Biochemist: A phenylalanine on one of the target's helices sits in the site, with lysines and an arginine around the edges. The protein is the ribonuclease P protein component from Pseudomonadota: MTFSRDHRLLTPADYKAVFDGTTCKASAPLILLLARVNTLSQPRLGLVIAKKHVRRAVDRNRIKRIARESFRHHQDLLGNLDIVILARKGLGDLDNAQLHALYQDMWRRLARSASKRARSLNSGPPSSNA

The starting nanobody, numbered sequentially rather than by an antibody scheme, is: QVQLQESGGGLVQAGGSLRLSCAASGNTDSIEIMGWYRQAPGKEREFVAGIIEDVVINYADSVKGRFTISRDNAKNTVYLQMNSLKPEDTAVYYCAVLAYDPSSPKGTSNYWGQGTQVTVSS

Backbone model:
Amino acid sequence: MTFSRDHRLLTPADYKAVFDGTTCKASAPLILLLARVNTLSQPRLGLVIAKKHVRRAVDRNRIKRIARESFRHHQDLLGNLDIVILARKGLGDLDNAQLHALYQDMWRRLARSASKRARSLNSGPPSSNA
Amino acid sequence: QVQLQESGGGLVQAGGSLRLSCAASGNTDSIEIMGWYRQAPGKEREFVAGIIEDVVINYADSVKGRFTISRDNAKNTVYLQMNSLKPEDTAVYYCAVLAYDPSSPKGTSNYWGQGTQVTVSS
């Protein structure tokens, strides 16, 4: 019996790898996903559900639980991505079915974005020609 | 529509300290992630430190224990306290912001400051 194998969560140190100019993104009014290709053979998930965006702890915990459940069921789609979820205001107002539908849509959009990613290092100040 | 202005750079001897500031103006309510990057001569720009929604503070391994990022929400200002500076820390330091932008195809926009020079003499 397998209890849990692939439930890797990003540590705070791992967030630096996701937060830079080569990050793939999927954005919607209530949620932002950031991702980078990792060197593992499986995806990892980190969650940033700020109190200022989702005030009640019960809602933050529910959002996290459903995110982890949805992530576990979409690992083939997500491949070898390190993913950070950032909540925006209003995410806690969605019920469980709405959250599952949102996560499913966001995983698909993120995977599409990652497939089109460029490998060039073209991050720079906004005033440059890059 | 976010403008960033860095300050606090300069020349300092190895072992010294500097405090960088980055003041944000404009549509500051849209800001989701703030951070510091640096670019040394002849090198690619690298991540230094970041604050994600007040929940997570992250540092590059090369600066852990020496640099501290902090934020004053009332002033929309992020700081980088740099202690125990080394010649290897010499670089132009850039403030960076990831902001929510529903008008952008990606739903976000990146903003960068003009940079502030930090020079650490041996």

Structural biologist: That is the target's F19, which meets the binder's I33, Y37 and F47. All structures and binding effects here are computed, and only experiments could confirm them. Each variant is compared with the template, the best design so far.

Biochemist: What does N110M do? In CDR3, N110 only grazes the target's K25.

Structural biologist: Predicted binding is much weaker, with no reliable pose. So faint a contact doesn't explain the loss.

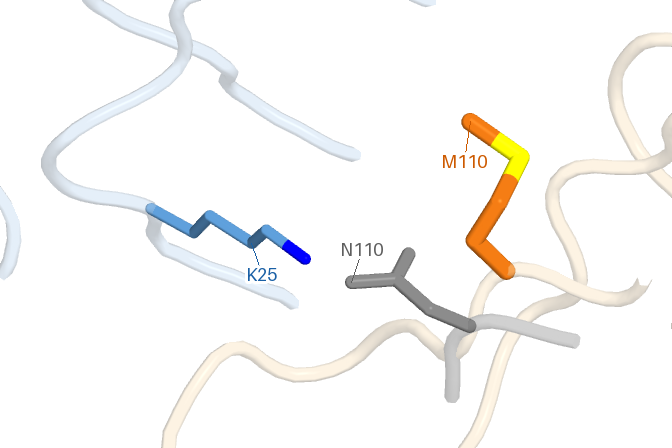
N110M beside target K25, with the old side chain gray, the new one orange and the target's residues blue. Each close-up shows one of several predicted models, with close polar atoms joined by dashes; the discussion ignores those that don't recur across predictions.

Biochemist: And E32M/E53W? E32 in CDR1 forms a salt bridge with the target's R88, and E53 in CDR2 with its K52.

Structural biologist: The complex becomes uncertain, and predicted binding is far weaker. Losing both charge pairs while adding bulk may be too much.

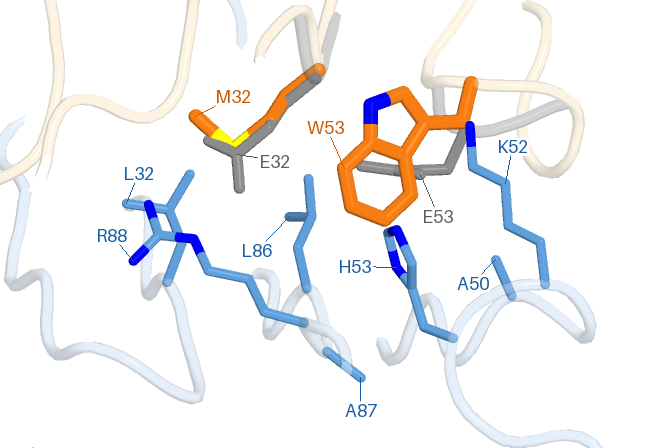
E32M/E53W laid onto the template's pose, near target K52, L86 and R88.

Biochemist: E53L/T108W also replaces that partner of K52. T108, in CDR3, rests against the target's K25 and L32.

Structural biologist: Predicted binding is much stronger, making this the template. The pose shifts: L53 packs on the target's V48, H53 and L86, and W108 on K25 and S27, while binder Y37 gains a hydrogen bond to the backbone of target Y15. Leucine plausibly suits that largely nonpolar patch better than a charge, though either mutation could be responsible.

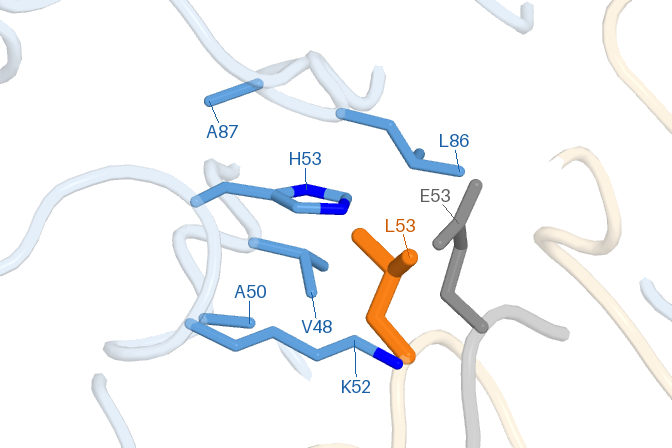
E53L among target V48, K52, H53 and L86.

Biochemist: What about L53P/V55G? Besides L53's contacts, CDR2's V55 touches the target's V48 and A50.

Structural biologist: This gives far weaker predicted binding and no dependable pose. Both mutations remove nonpolar surface, and proline and glycine may also reshape the loop.

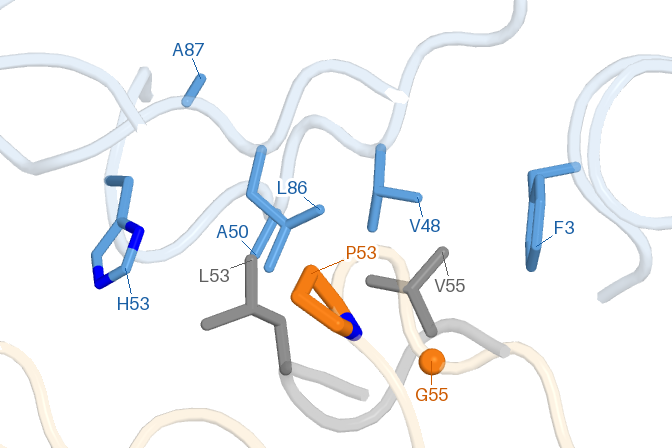
L53P/V55G on the template's pose, near target V48, A50 and L86.

Biochemist: I51F/L53W enlarges that same leucine, along with CDR2's I51, which brushes the target's Y15.

Structural biologist: Predicted binding is much weaker, and no clear pose emerges. Both variants with W53 fare poorly, suggesting crowding, but neither isolates it.

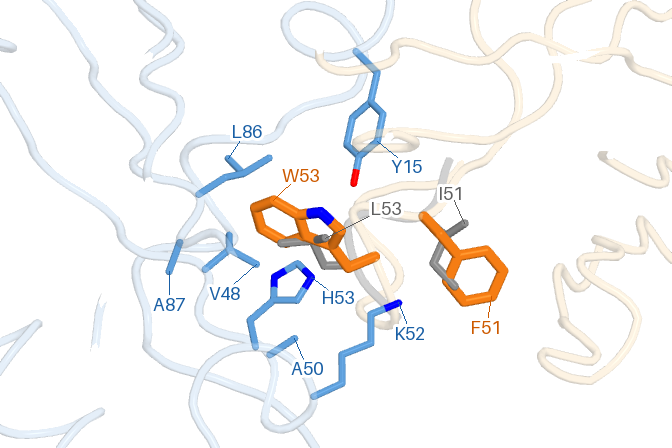
I51F/L53W on the template's pose, near target Y15, V48 and L86.

Biochemist: Take E32V/V55T. E32 packs and pairs with the target's R88, and V55 lies on V48 and A50.

Structural biologist: Again the pose is unresolved and predicted binding far weaker. Threonine keeps valine's shape but puts a hydroxyl against nonpolar residues, which may be costly. The lost salt bridge could also contribute.

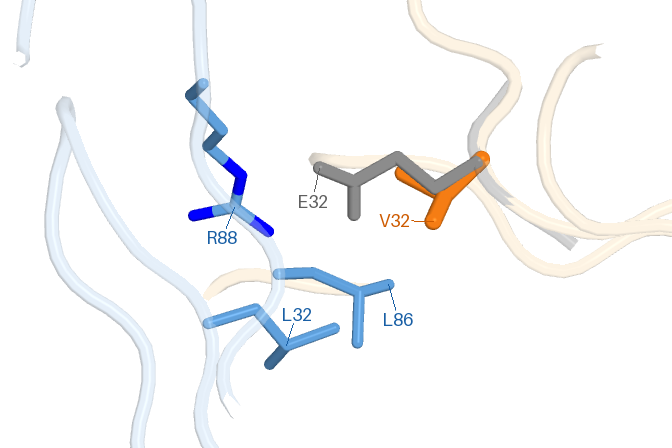
E32V on the template's pose, near target L32, L86 and R88.

Biochemist: And V97A/G107K in CDR3? V97 hardly reaches the target's F19, while G107's backbone hydrogen-bonds to S27.

Structural biologist: Much weaker predicted binding follows, without a trustworthy pose. Lysine may disturb a turn that needs glycine, or alanine may leave the loop less supported.

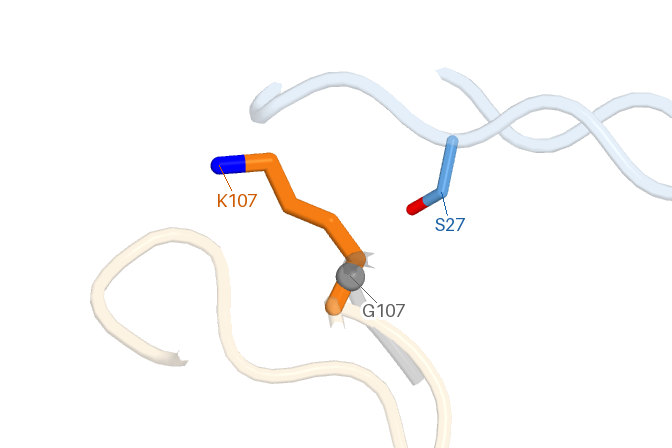
G107K on the template's pose, beside target S27.

Biochemist: E32D/K106D shortens the partner of the target's R88 and reverses the charge of CDR3's K106, which skims S27.

Structural biologist: Predicted binding is stronger, and the pair is carried forward. D32 keeps the salt bridge and packs on the target's L32, although binder L53 loses target H53. D106 still only skims S27, so any benefit from it may be general attraction to this basic protein.

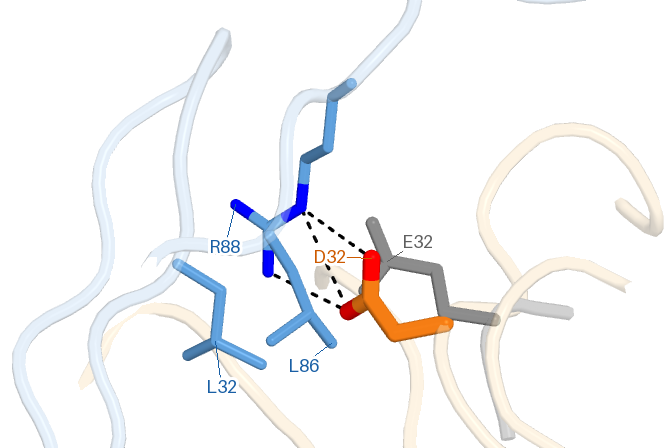
E32D with target L32, L86 and R88.

Biochemist: How does N58V/W108Y fare? N58 in CDR2 hydrogen-bonds to the backbone of target L10 and touches Y15. W108 covers K25 and S27.

Structural biologist: It becomes the template, with stronger predicted binding. V58 lies against the target's Y15, K16 and F19, and Y108 keeps tryptophan's partners, though binder L98 and W112 leave F19. Nonpolar packing on the helix may outweigh the lost hydrogen bond, but the mutations can't be separated.

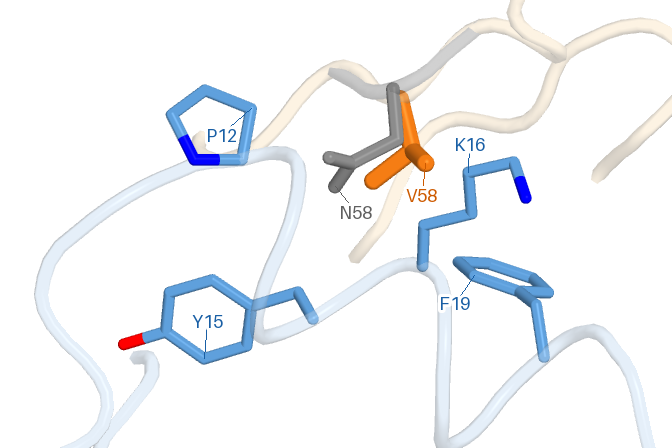
N58V against target Y15, K16 and F19, with the old binder laid onto the new pose.

Biochemist: D32V/Y108M changes the aspartate at the target's L32 and R88, and the tyrosine on K25 and S27.

Structural biologist: Predicted binding is about the same, so the template stays. V32 packs on the target's L32 and L86, and M108 on K25, L32 and L34, while binder G107 loses its hydrogen bond. Added packing seems to offset the lost polar contacts, so the R88 salt bridge looks dispensable here.

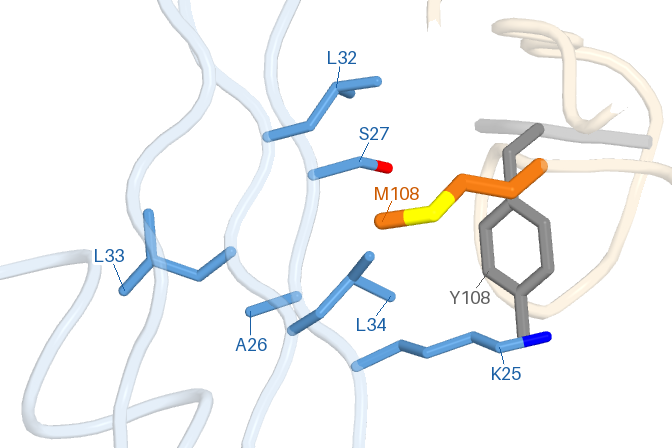
Y108M near target K25, S27, L32 and L34.

Biochemist: Next is D54H/Y108T, changing that tyrosine and CDR2's D54, which pairs with the target's K52.

Structural biologist: Here predicted binding is far weaker. H54 scarcely reaches K52, and T108 keeps only K25. Despite new CDR3 contacts with S27, binder L53 and V55 leave target V48, and I33 leaves L86, so the nonpolar center probably loosens.

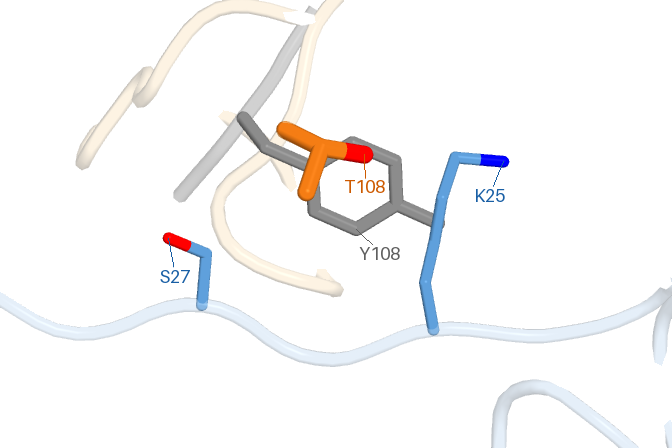
Y108T near target K25 and S27, with the old binder laid onto the new pose.

Biochemist: What of V56W/Y108S? Y108 shrinks, while CDR2's V56, on the target's Y15 and V48, grows.

Structural biologist: Predicted binding comes out much weaker. W56 additionally reaches the target's V84 and L86, but the pose shifts, S108 touches only K25, and binder I33, L53 and V55 lose the same contacts as before. The large ring may displace its neighbors, or the small residue at 108, common to both variants, may be responsible.

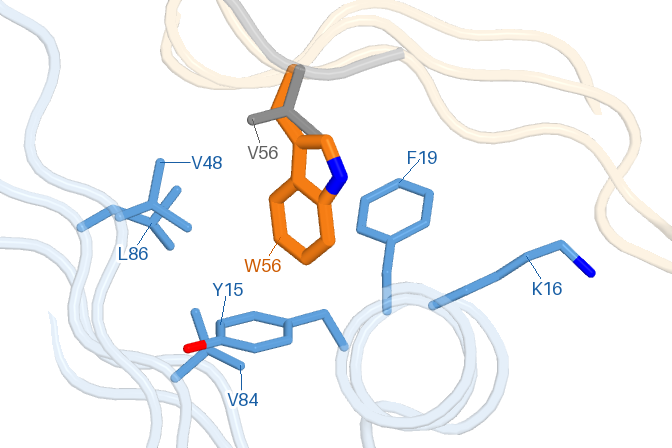
V56W among target Y15, V48, V84 and L86, with the old binder laid onto the new pose.

Biochemist: Y59W/Y108F keeps both positions aromatic. Y59, in CDR2, just grazes the target's K16.

Structural biologist: The result is far weaker predicted binding. The pose moves, yet W59 still grazes K16 and F108 still packs on K25 and S27. The contacts leave this unexplained.

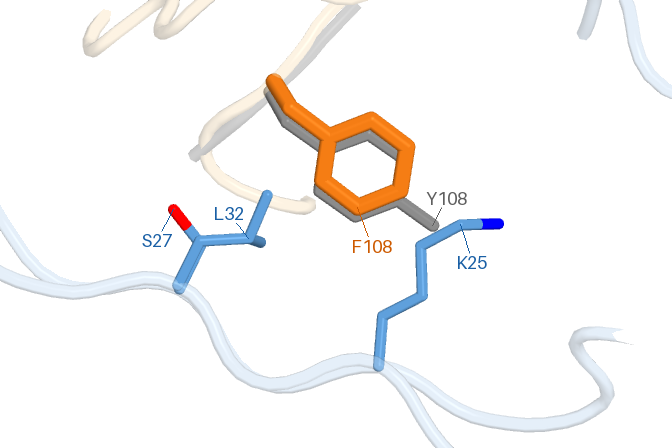
Y108F with target K25, S27 and L32.

Biochemist: And I33L alone? In CDR1, I33 touches the target's F19 and L86.

Structural biologist: Predicted binding is stronger, and L33 joins the template. It packs on the target's V18 and F19, giving up L86. Moving the branch away from the backbone probably fits the helix better.

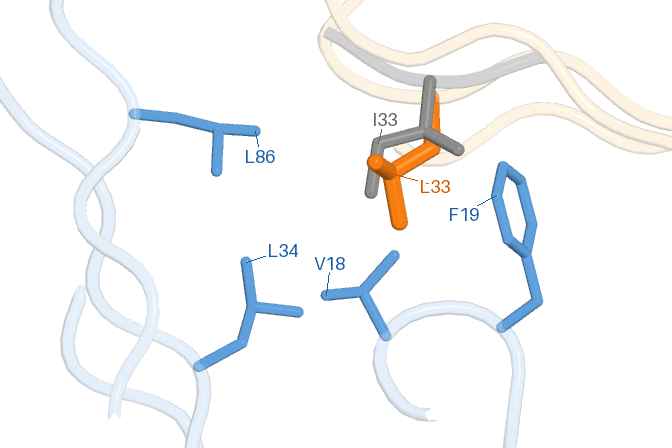
I33L among target V18, F19, L34 and L86.

Biochemist: What happens with L98F/Y108I? Both CDR3 residues lean on the target's K25, and Y108 on S27 too.

Structural biologist: That pair makes predicted binding much weaker. I108 retains both partners, but F98 has no steady contact. The ring may not fit, though isoleucine could share the blame.

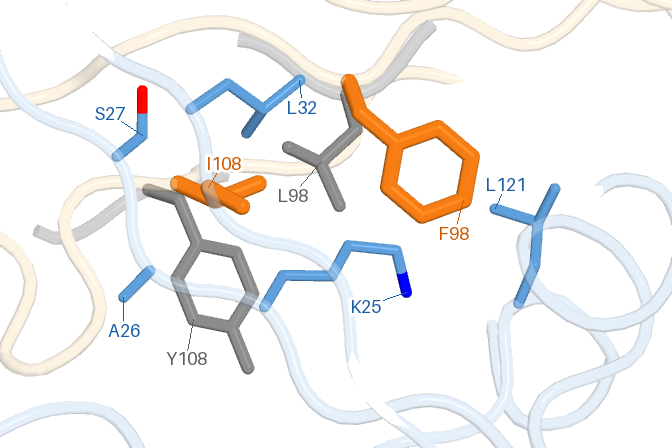
L98F/Y108I near target K25, S27 and L32, with the old binder laid onto the new pose.

Biochemist: Which design is best overall?

Structural biologist: The one carrying E32D/I33L/E53L/N58V/K106D/T108Y. Its modelled interface is confident, and predicted binding is much stronger than at the start: QVQLQESGGGLVQAGGSLRLSCAASGNTDSIDLMGWYRQAPGKEREFVAGIILDVVIVYADSVKGRFTISRDNAKNTVYLQMNSLKPEDTAVYYCAVLAYDPSSPDGYSNYWGQGTQVTVSS

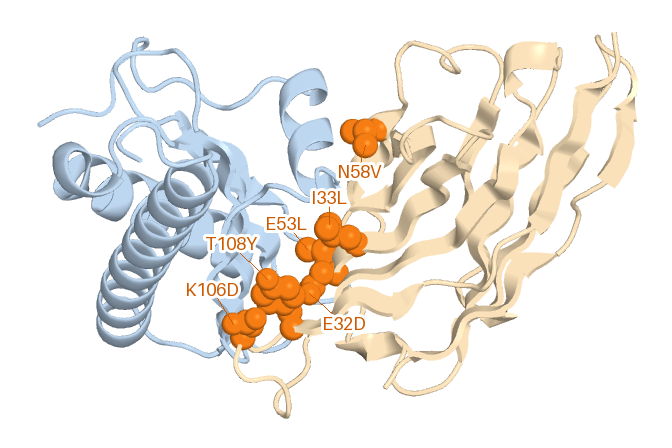
The final complex, target pale blue and binder pale orange, with side chains that differ from the start as orange spheres.

Biochemist: So what does this target want from a binder?

Structural biologist: The predictions favor a center of medium-sized aliphatic side chains. Binder L33 and V58, with framework Y37 and F47, cover the helix bearing F19. I52, L53, V55 and V56 gather around the target's V48, extending to Y15 and L86.

At the rim, they favor acids facing basic residues: binder D32, D54 and D61 pair with target R88, K52 and K16, although valine at 32 is tolerated alongside M108. In CDR3, they favor keeping N110, L98 against target K25, G107 at S27, and tyrosine at 108 across both.

They disfavor N110M and, with the caution that these come only in pairs, larger aromatics in CDR2 or at 98, proline at 53, glycine or threonine at 55, lysine at 107, and small polar residues at 108.